User: The target is a peptidase MA-like domain-containing protein from the Terrabacteria group.

Target sequence: MSNKFIEDLSIRLAQRSKRQLIEGMISRTPHQVATEKAVAALQVYPLLLLLLAHDYPTKVWILDKGEKPSSAAILSPRVRRKRWHSTCIGVDDCEGLTDVVDSYVAMVVSWKTLLVMRHEFAHVVTTFFSPATRRKIERLYVDARAHATFTEPLAGESLGEYIACAMSYYFFPDLREELLAVDPALYNAVDEILGQAELVSQRIGQLDMGRVATPEPELNLAR

Starting minibinder: MSSDIDEEELYKRLVRHYSRFFKKIALAALANASPSNIGAYVAAVKELAKDLYPFLLDDDDDLDKIIKEVVDVKDSYLKENK

A model of the two together, with the target as the first chain:
């Protein structure tokens, strides 16, 4: 009781394994094979991003074959009934979707491919971007639209899909090379974001193990 | 997929979330600290917060709020452990 906050924090940091964070976000899974696929899919993301998503929190609902996204209890009523005006695309036409609800981020996704899961978690990660970061990438999106530099048609449908396609491509060697070739500015932005997240992830790991770097002796005080 | 929450309101939630997150990191780190090395632990947590700045935070005022939470943890630790 008096130590609940400290106990919760110690459990999370001491249990910083990516598997434990990913499993802790899963609100529903149809079976263990789907759970293992989600771990494999999301384990490529830097530890920092998994920590932030888990702590916000994020709820992951894994759909089995034949299940419709609208059946996921974690979706808001609005998103469950949403229809795109120009295309009449409904939520049940999607292999995955992400919804920012008042108290959590909801990720609903089919377990059949690593790509779909990685793509959908990229929407979760994008939720954490500052407005300035979103605007920087939006400028890249406007330029990509003007020059038709999309890795696939989905990347051109919205800023959110532009980012999510890029992040999902980044985690597959062949698709990563395609992203760099087609849209090098977007590749560099994603590479920088994921690289910085990985650097912070490594520093969290060192700090949690009680490893604190002693500042090197100053050779002069000019700095 | 889109959200009803406007971008500015979401960002305000995120700054509060990041502040609580780094407070938790500071508290966990200080569990291994002593009066002789607490300054190094606090400095390490401040550097972690600064490393988030390029893509998660828009301005120095938001970063300063996060750093203040980390410093407050240190001050509470020193007060409680003296």
């Amino acid at each position: 009781m008096s130590n609940k906050f400290i106990e919760d924090l110690s459990i999370r940091l001491a249990q910083r394994s990516k598997r434990q964070l990913i499993e802790g976000m899963i609100s529903r899974t149809p079976h263990q094979v789907a759970t293992e696929k989600a771990v494999a899919a999301l384990q490529v993301y830097p530890l920092l991003l998994l920590l932030l998503a888990h702590d916000y929190p994020t709820k992951v609902w894994i759909l089995d074959k034949g299940e419709k996204p609208s059946s996921a209890a974690i979706l808001s009523p609005r998103v469950r009934r949403k229809r795109w005006h120009s295309t009449c695309i409904g939520v049940d036409d999607c292999e995955g979707l992400t919804d920012v609800v008042d108290s959590y981020v909801a990720m609903v996704v089919s377990w059949k491919t690593l790509l779909v899961m990685r793509h959908e978690f990229a929407h979760v990660v994008t939720t954490f971007f500052s407005p300035a970061t979103r605007r920087k990438i939006e400028r890249l999106y406007v330029d990509a639209r003007a020059h038709a530099t999309f890795t696939e048609p989905l990347a051109g449908e919205s800023l959110g899909e532009y980012i999510a396609c890029a992040m999902s491509y980044y985690f597959f060697p062949d698709l990563r090379e395609e992203l760099l070739a087609v849209d090098p500015a977007l590749y560099n932005a994603v590479d920088e974001i994921l690289g910085q997240a990985e650097l912070v992830s490594q520093r969290i790991g060192q700090l949690d193990m009680g490893r604190v770097a002693t500042p090197e002796p100053e050779l002069n005080l000019a700095r | 997929m889109s959200s009803d929450i406007d971008e500015e309101e979401l960002y305000k939630r995120l700054v509060r979330h990041y502040s609580r997150f780094f407070k938790k990191i500071a508290l966990a780190a200080l569990a291994n600290a002593s009066p002789s090395n607490i300054g190094a632990y606090v400095a390490a947590v401040k550097e972690l917060a600064k490393d988030l700045y390029p893509f998660l935070l828009d301005d120095d005022d938001d970063l300063d709020k996060i750093i203040k939470e980390v410093v407050d943890v240190k001050d509470s630790y020193l007060k409680e452990n003296k």

All structures and effects discussed here come from computation, not from experiment.

What does p.Ala29Tyr/p.Val45Pro do to the binder?

Reply: It makes a far poorer predicted binder. Tyr29 rests against target Leu207, which alanine only grazed, but Pro45 gives up valine's faint contact there, and binder Tyr41 loses target Gly210 and Val212. Proline may distort the second helix, though the two changes cannot be separated. The starting design remains the baseline.

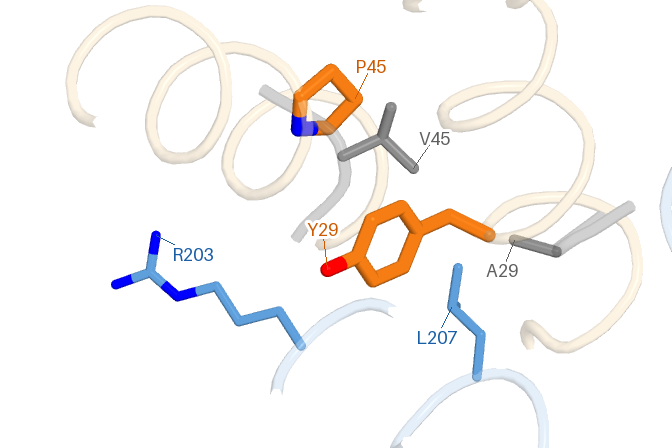
The p.Ala29Tyr/p.Val45Pro changes near target Arg203 and Leu207, with old side chains gray, new ones orange and target residues blue. In every panel, a dashed line is a polar contact in that particular model; the text counts only contacts that most of the models share.

User: And p.Arg13Glu/p.Leu57Ile?

Reply: The prediction is about level, so the baseline stays. In the first helix, Arg13 makes a salt bridge and a hydrogen bond with target Asp102, whereas Glu13 merely brushes Tyr56. Loop position 57 hardly reaches target Ser130 either way. The salt bridge therefore seems dispensable.

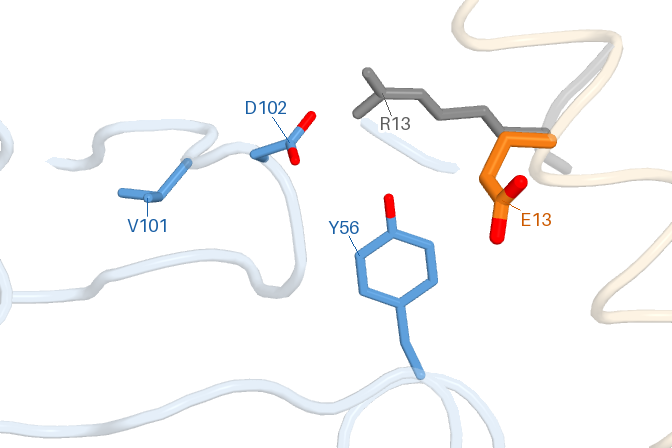
The p.Arg13Glu change beside target Tyr56, Val101 and Asp102.

User: How does p.Phe21Leu/p.Leu52Met fare?

Reply: It comes out behind in the prediction. Phe21, in the first helix, spans target Leu48, Leu51, Leu52 and Asp55, while leucine reaches only Leu52. Binder Met52 keeps its predecessor's contacts with target Leu48 and Val200, so thinner coverage of the leucine patch is the likelier cause.

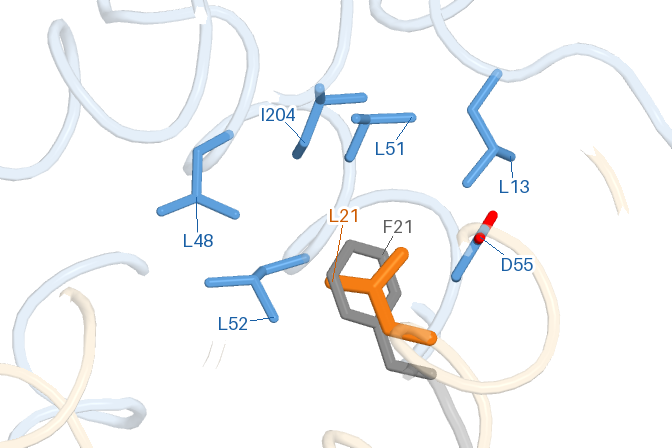
The p.Phe21Leu change with target Leu48, Leu51, Leu52 and Asp55.

User: What about p.Phe55Val/p.Leu56Gln?

Reply: This variant is expected to be a much weaker binder. Late in the second helix, Phe55 lies against target Ile193 and Gln196 and hydrogen-bonds through its backbone to Ser130 and Thr133, while Leu56 meets target Phe128. Neither replacement holds a lasting contact. A smaller side chain next to a polar one probably cannot fill this largely hydrophobic site.

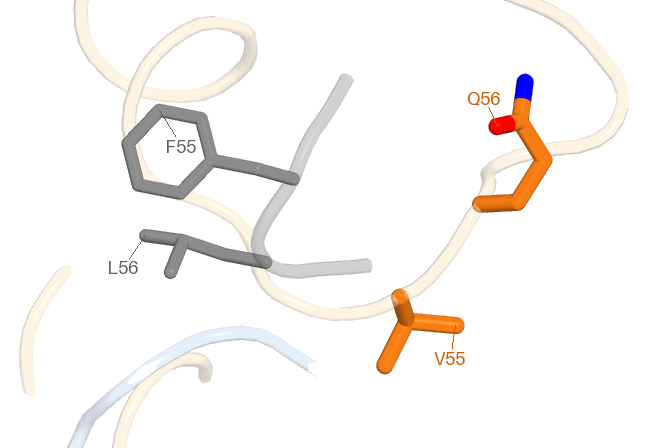
The p.Phe55Val/p.Leu56Gln changes, with the old binder overlaid on the new pose and no target residue near enough to draw.

User: What happens with p.Phe21Trp/p.Phe55His?

Reply: It falls far behind in the prediction. Trp21 gains target Ile204 and a hydrogen bond to Asp55 but loses Leu52. His55 gains a hydrogen bond to target Gln196 but loses the one to Thr133. These trades do not clearly explain so large a drop, though tryptophan may be too bulky or histidine too polar.

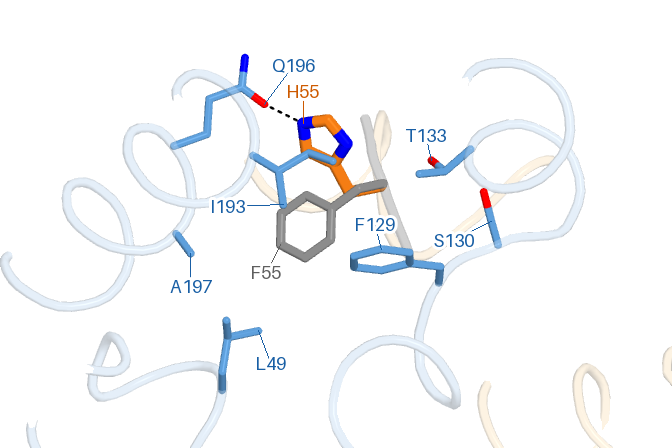
The p.Phe55His change among target Phe129, Ser130, Thr133, Ile193 and Gln196.

User: And p.Tyr41Phe/p.Leu52Lys?

Reply: The result is a far poorer predicted binder, with no reliable placement from which to read contacts. Both sites are in the second helix. In the baseline, Tyr41 touches target Leu207 and Val212 and hydrogen-bonds to the Gly210 backbone, while binder Leu52 sits against target Leu48 and Val200. Burying lysine's charge there is plausibly costlier than losing tyrosine's hydroxyl.

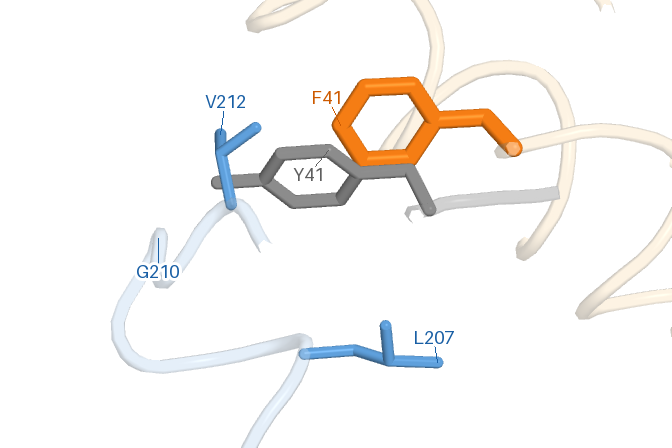
The p.Tyr41Phe change near target Leu207, Gly210 and Val212.

User: What is the effect of p.Leu10Met/p.Leu57Phe?

Reply: Weaker binding is expected. Leu10, in the first helix, rests on target Thr127, but methionine only skims it, along with Val100 and Arg134. Phe57 adds nothing near target Ser130, and binder Met1 loses target Trp84 and Leu97. The compact leucine may simply fit position 10 more snugly.

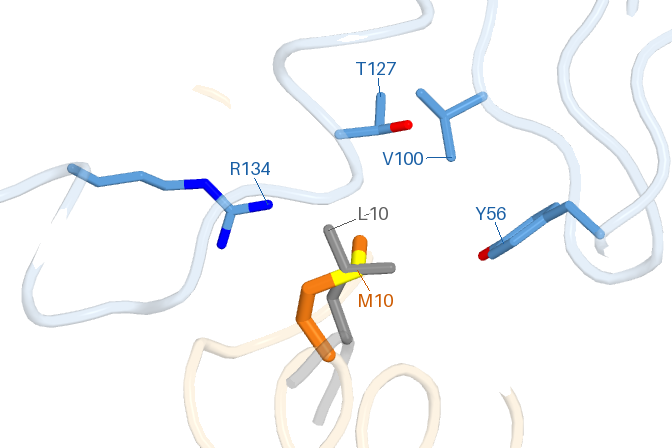
The p.Leu10Met change with target Tyr56, Val100, Thr127 and Arg134.

User: How about p.Tyr18Arg/p.Phe21Leu?

Reply: The prediction puts it far behind. Tyr18, in the first helix, contacts target Leu52 and hydrogen-bonds to the Phe128 backbone, whereas arginine only grazes Phe128, Phe129 and Ser130. Leu21 again reaches just target Leu52. The drop exceeds that of the earlier Leu21 variant, suggesting that Tyr18 matters too.

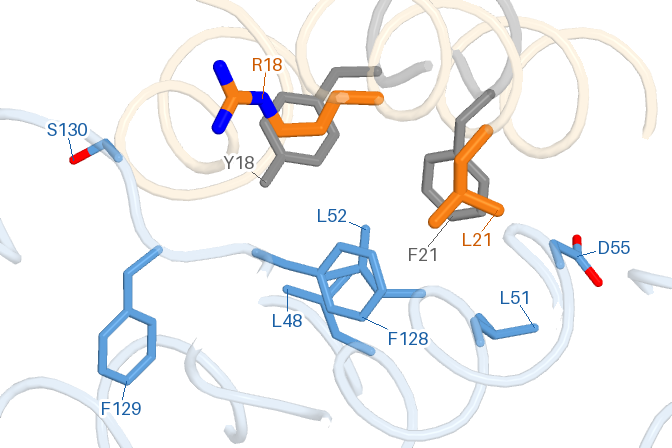
The p.Tyr18Arg/p.Phe21Leu changes by target Leu48, Leu51, Leu52 and Phe128.

User: What does p.Phe21Lys/p.Leu27Lys give?

Reply: It gives a much weaker predicted binder whose position on the target is uncertain. Binder Leu27, in the first helix, has only a marginal contact with target Leu9 to lose. Suspicion falls more on Lys21, which puts a charge where a ring covered the target's leucines.

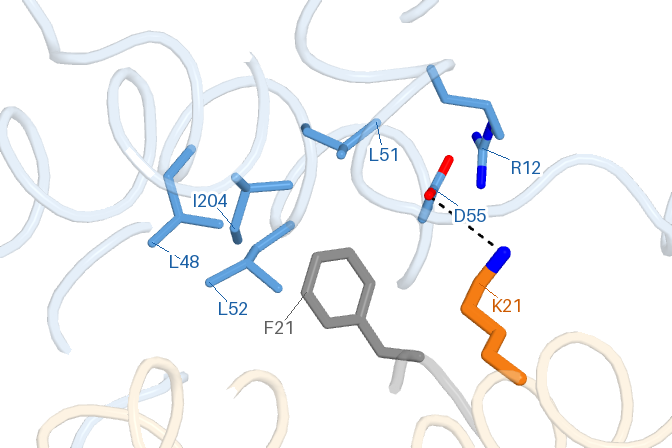
The p.Phe21Lys change near target Leu48, Leu51, Leu52 and Asp55.

User: And p.His17Glu/p.Lys24Arg?

Reply: This pair comes out far behind, again without a trustworthy predicted pose. Along the first helix, His17 lies against target Asp55 and Tyr56 and hydrogen-bonds to the Leu52 backbone. Lys24 forms a salt bridge with target Asp55, close to the positive Arg12. Arginine preserves that charge, so repulsion between Glu17 and Asp55 is the more plausible problem.

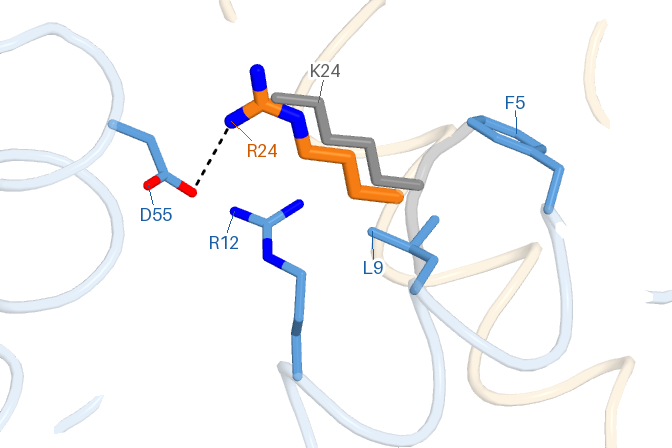
The p.Lys24Arg change beside target Leu9, Arg12 and Asp55.

User: How does p.Ser2Leu/p.Leu48Met fare?

Reply: It is a better predicted binder and becomes the baseline. In the N-terminal loop, Ser2 hardly meets target Lys82 and Trp84, whereas leucine settles against Thr98 and His123. In the second helix, Met48 keeps target Val200 and Arg203 and extends to Ile204 and Leu207. Both changes add packing, and either could account for the gain.

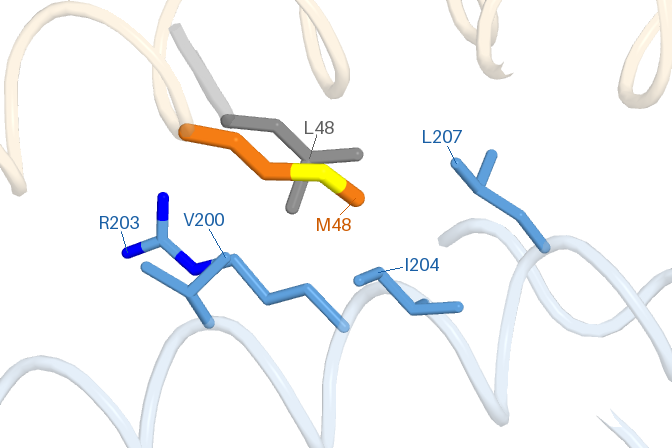
The p.Leu48Met change against target Val200, Arg203, Ile204 and Leu207.

User: What about p.Ser3Thr/p.His17Phe?

Reply: This variant comes out ahead in the prediction, and both changes are kept. Thr3 retains serine's backbone pairing with target Thr98 and hydrogen bond to Asp99, and adds contact with Val79. Phe17 keeps histidine's contacts with target Asp55 and Tyr56 and adds Leu52 and Phe128. Extra nonpolar surface appears to help, though the credit cannot be divided.

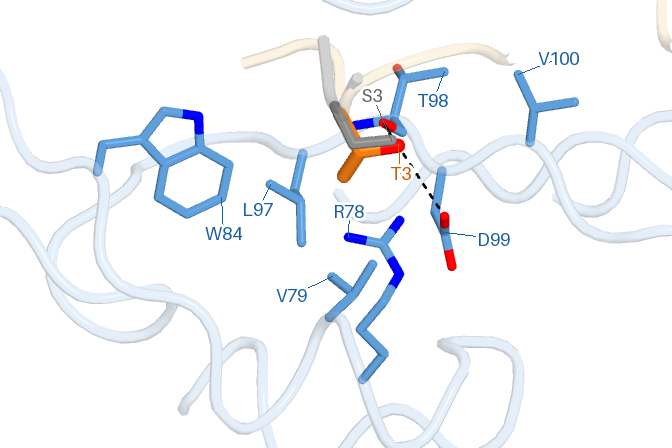
The p.Ser3Thr change with target Val79, Trp84, Thr98 and Asp99.

User: And p.Phe17Trp/p.Lys24Thr?

Reply: A much weaker binder is expected. Trp17 gains hydrogen bonds to the backbone of target Asp55 and Tyr56 but loses Phe128. Lys24 only brushes target Leu13 in this baseline, and threonine instead meets Leu9. The larger ring may sit less well, but these contacts leave the size of the drop unexplained.

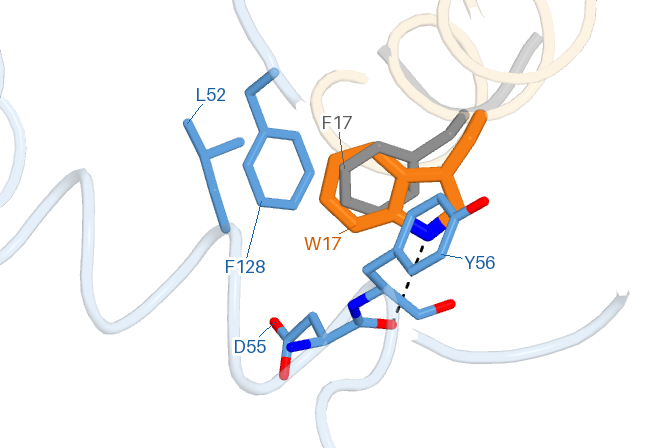
The p.Phe17Trp change among target Leu52, Asp55, Tyr56 and Phe128.

User: What happens with p.Leu14Asn/p.Phe55Ile?

Reply: It is expected to be a stronger binder and becomes the baseline. Leu14, in the first helix, lies against target Tyr56 and Phe128. Asparagine gives up Phe128 but hydrogen-bonds to Tyr56 and the Thr127 backbone, which may offset burying a polar group. Ile55 keeps target Phe129 and Ile193 and backbone hydrogen bonds to Ser130 and Thr133, while its packing shifts from Thr133 to Gln196. Position 55 evidently needs no ring, although neither change is tested alone.

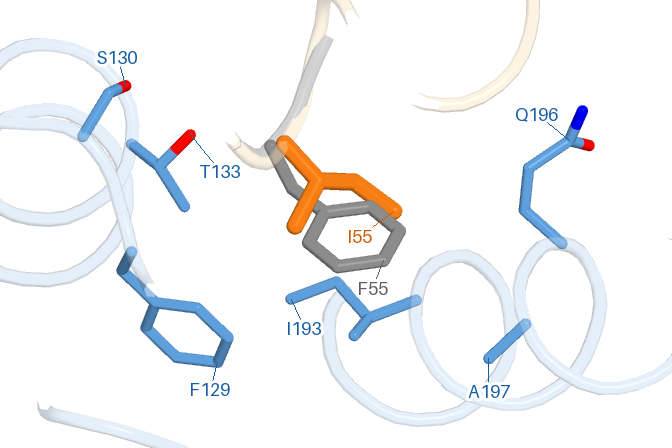
The p.Phe55Ile change with target Phe129, Ser130, Thr133, Ile193 and Gln196.

User: How about p.Asp4Asn/p.Ile25Leu?

Reply: Predicted binding is essentially unchanged, and the baseline stands. Asn4, in the N-terminal loop, loses aspartate's salt bridge to target Lys82. In the first helix, Leu25 meets target Ile204, where isoleucine only skimmed Leu207. The effects may cancel, or both may be small.

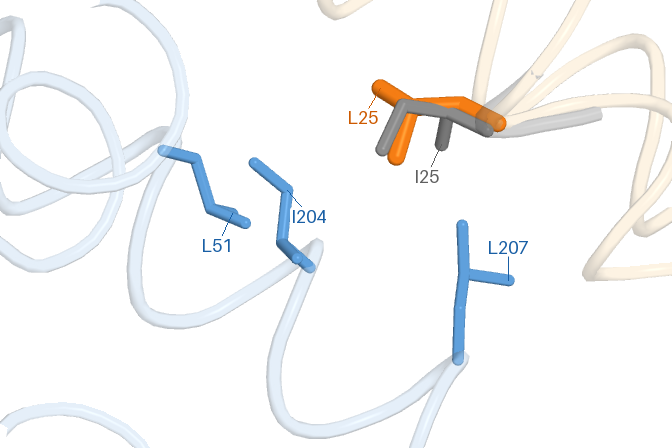
The p.Ile25Leu change near target Leu51, Ile204 and Leu207.

User: And p.Asn32Ser/p.Asn37Gln?

Reply: The prediction shows no real difference, so neither is kept. Asn32, late in the first helix, hydrogen-bonds to the target Leu207 backbone and touches Gly210, whereas serine barely reaches Leu207. Loop residue 37 goes from no stable contact to grazing target Gly210. This edge of the interface seems tolerant.

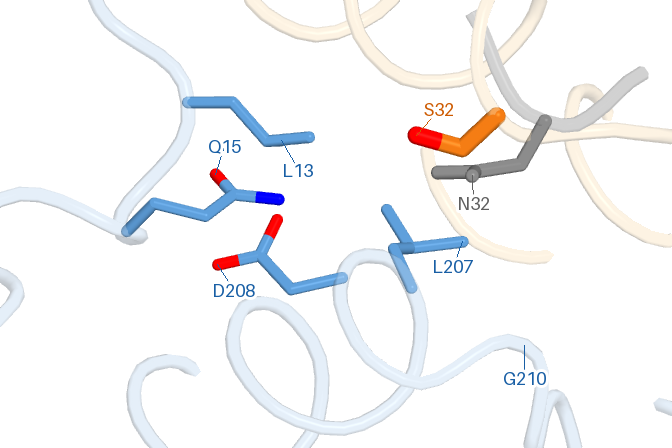
The p.Asn32Ser change beside target Leu207, Asp208 and Gly210.

User: What does p.Asn32Ser/p.Tyr41Lys do?

Reply: It ties with the baseline in the prediction and is not adopted. Ser32 again loses its hydrogen bond. Lys41 replaces tyrosine's contacts at target Leu207, Gly210 and Val212 with a hydrogen bond to the Leu207 backbone. Tyr41 thus looks replaceable, which points toward Lys52 as the trouble in p.Tyr41Phe/p.Leu52Lys.

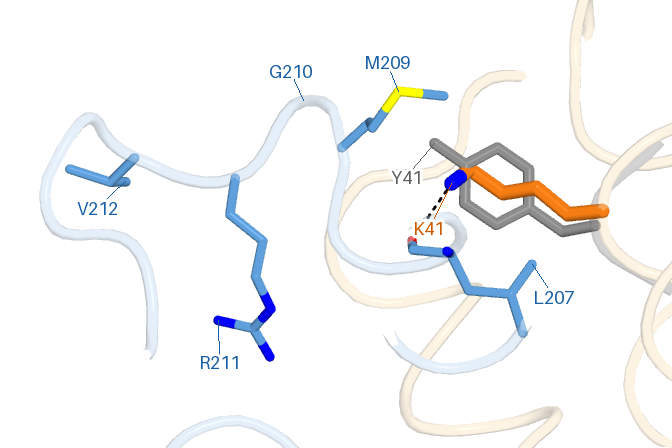
The p.Tyr41Lys change with target Leu207, Gly210 and Val212.

User: Which design is best overall?

Reply: It is the baseline carrying p.Ser2Leu/p.Ser3Thr/p.Leu14Asn/p.His17Phe/p.Leu48Met/p.Phe55Ile, a far better predicted binder than the starting design, with a confidently modelled interface.

Final sequence: MLTDIDEEELYKRNVRFYSRFFKKIALAALANASPSNIGAYVAAVKEMAKDLYPILLDDDDDLDKIIKEVVDVKDSYLKENK

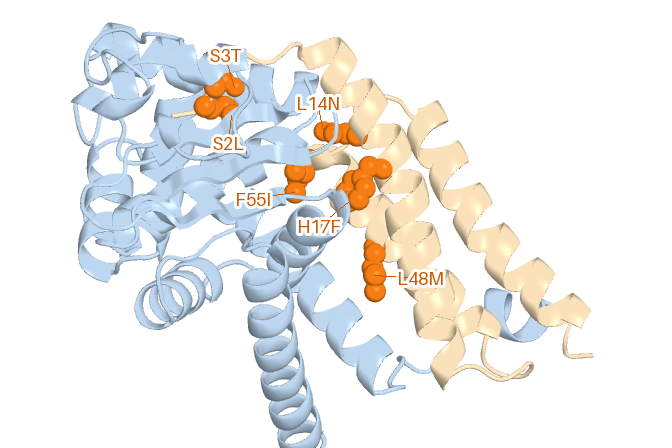
The whole final complex, with the target pale blue, the binder pale orange and side chains that differ from the start as orange spheres.

User: What does this target want from a binder?

Reply: The predictions favor a hydrophobic core, though paired changes make each position's role an inference. On the first helix, Phe17, Tyr18 and Phe21 together cover the target surface formed by Leu48, Leu51, Leu52, Tyr56 and Phe128. Leu10 suits target Thr127, and Asn14 finds hydrogen-bond partners nearby.

On the second helix, they favor substantial nonpolar side chains: Met48 along target Val200 to Leu207, Leu52 against target Leu48 and Val200, Ile55 by target Phe129 and Ile193, and Leu56 on target Phe128. At the N-terminus, they favor Leu2 against target His123 and Thr3 pairing with target Thr98.

Binder positions 4, 13, 32, 37 and 41 appear more forgiving. The predictions argue against charges at 17, 18, 21 or 52, tryptophan at 17 or 21, leucine at 21, valine or histidine at 55, glutamine at 56, and proline at 45.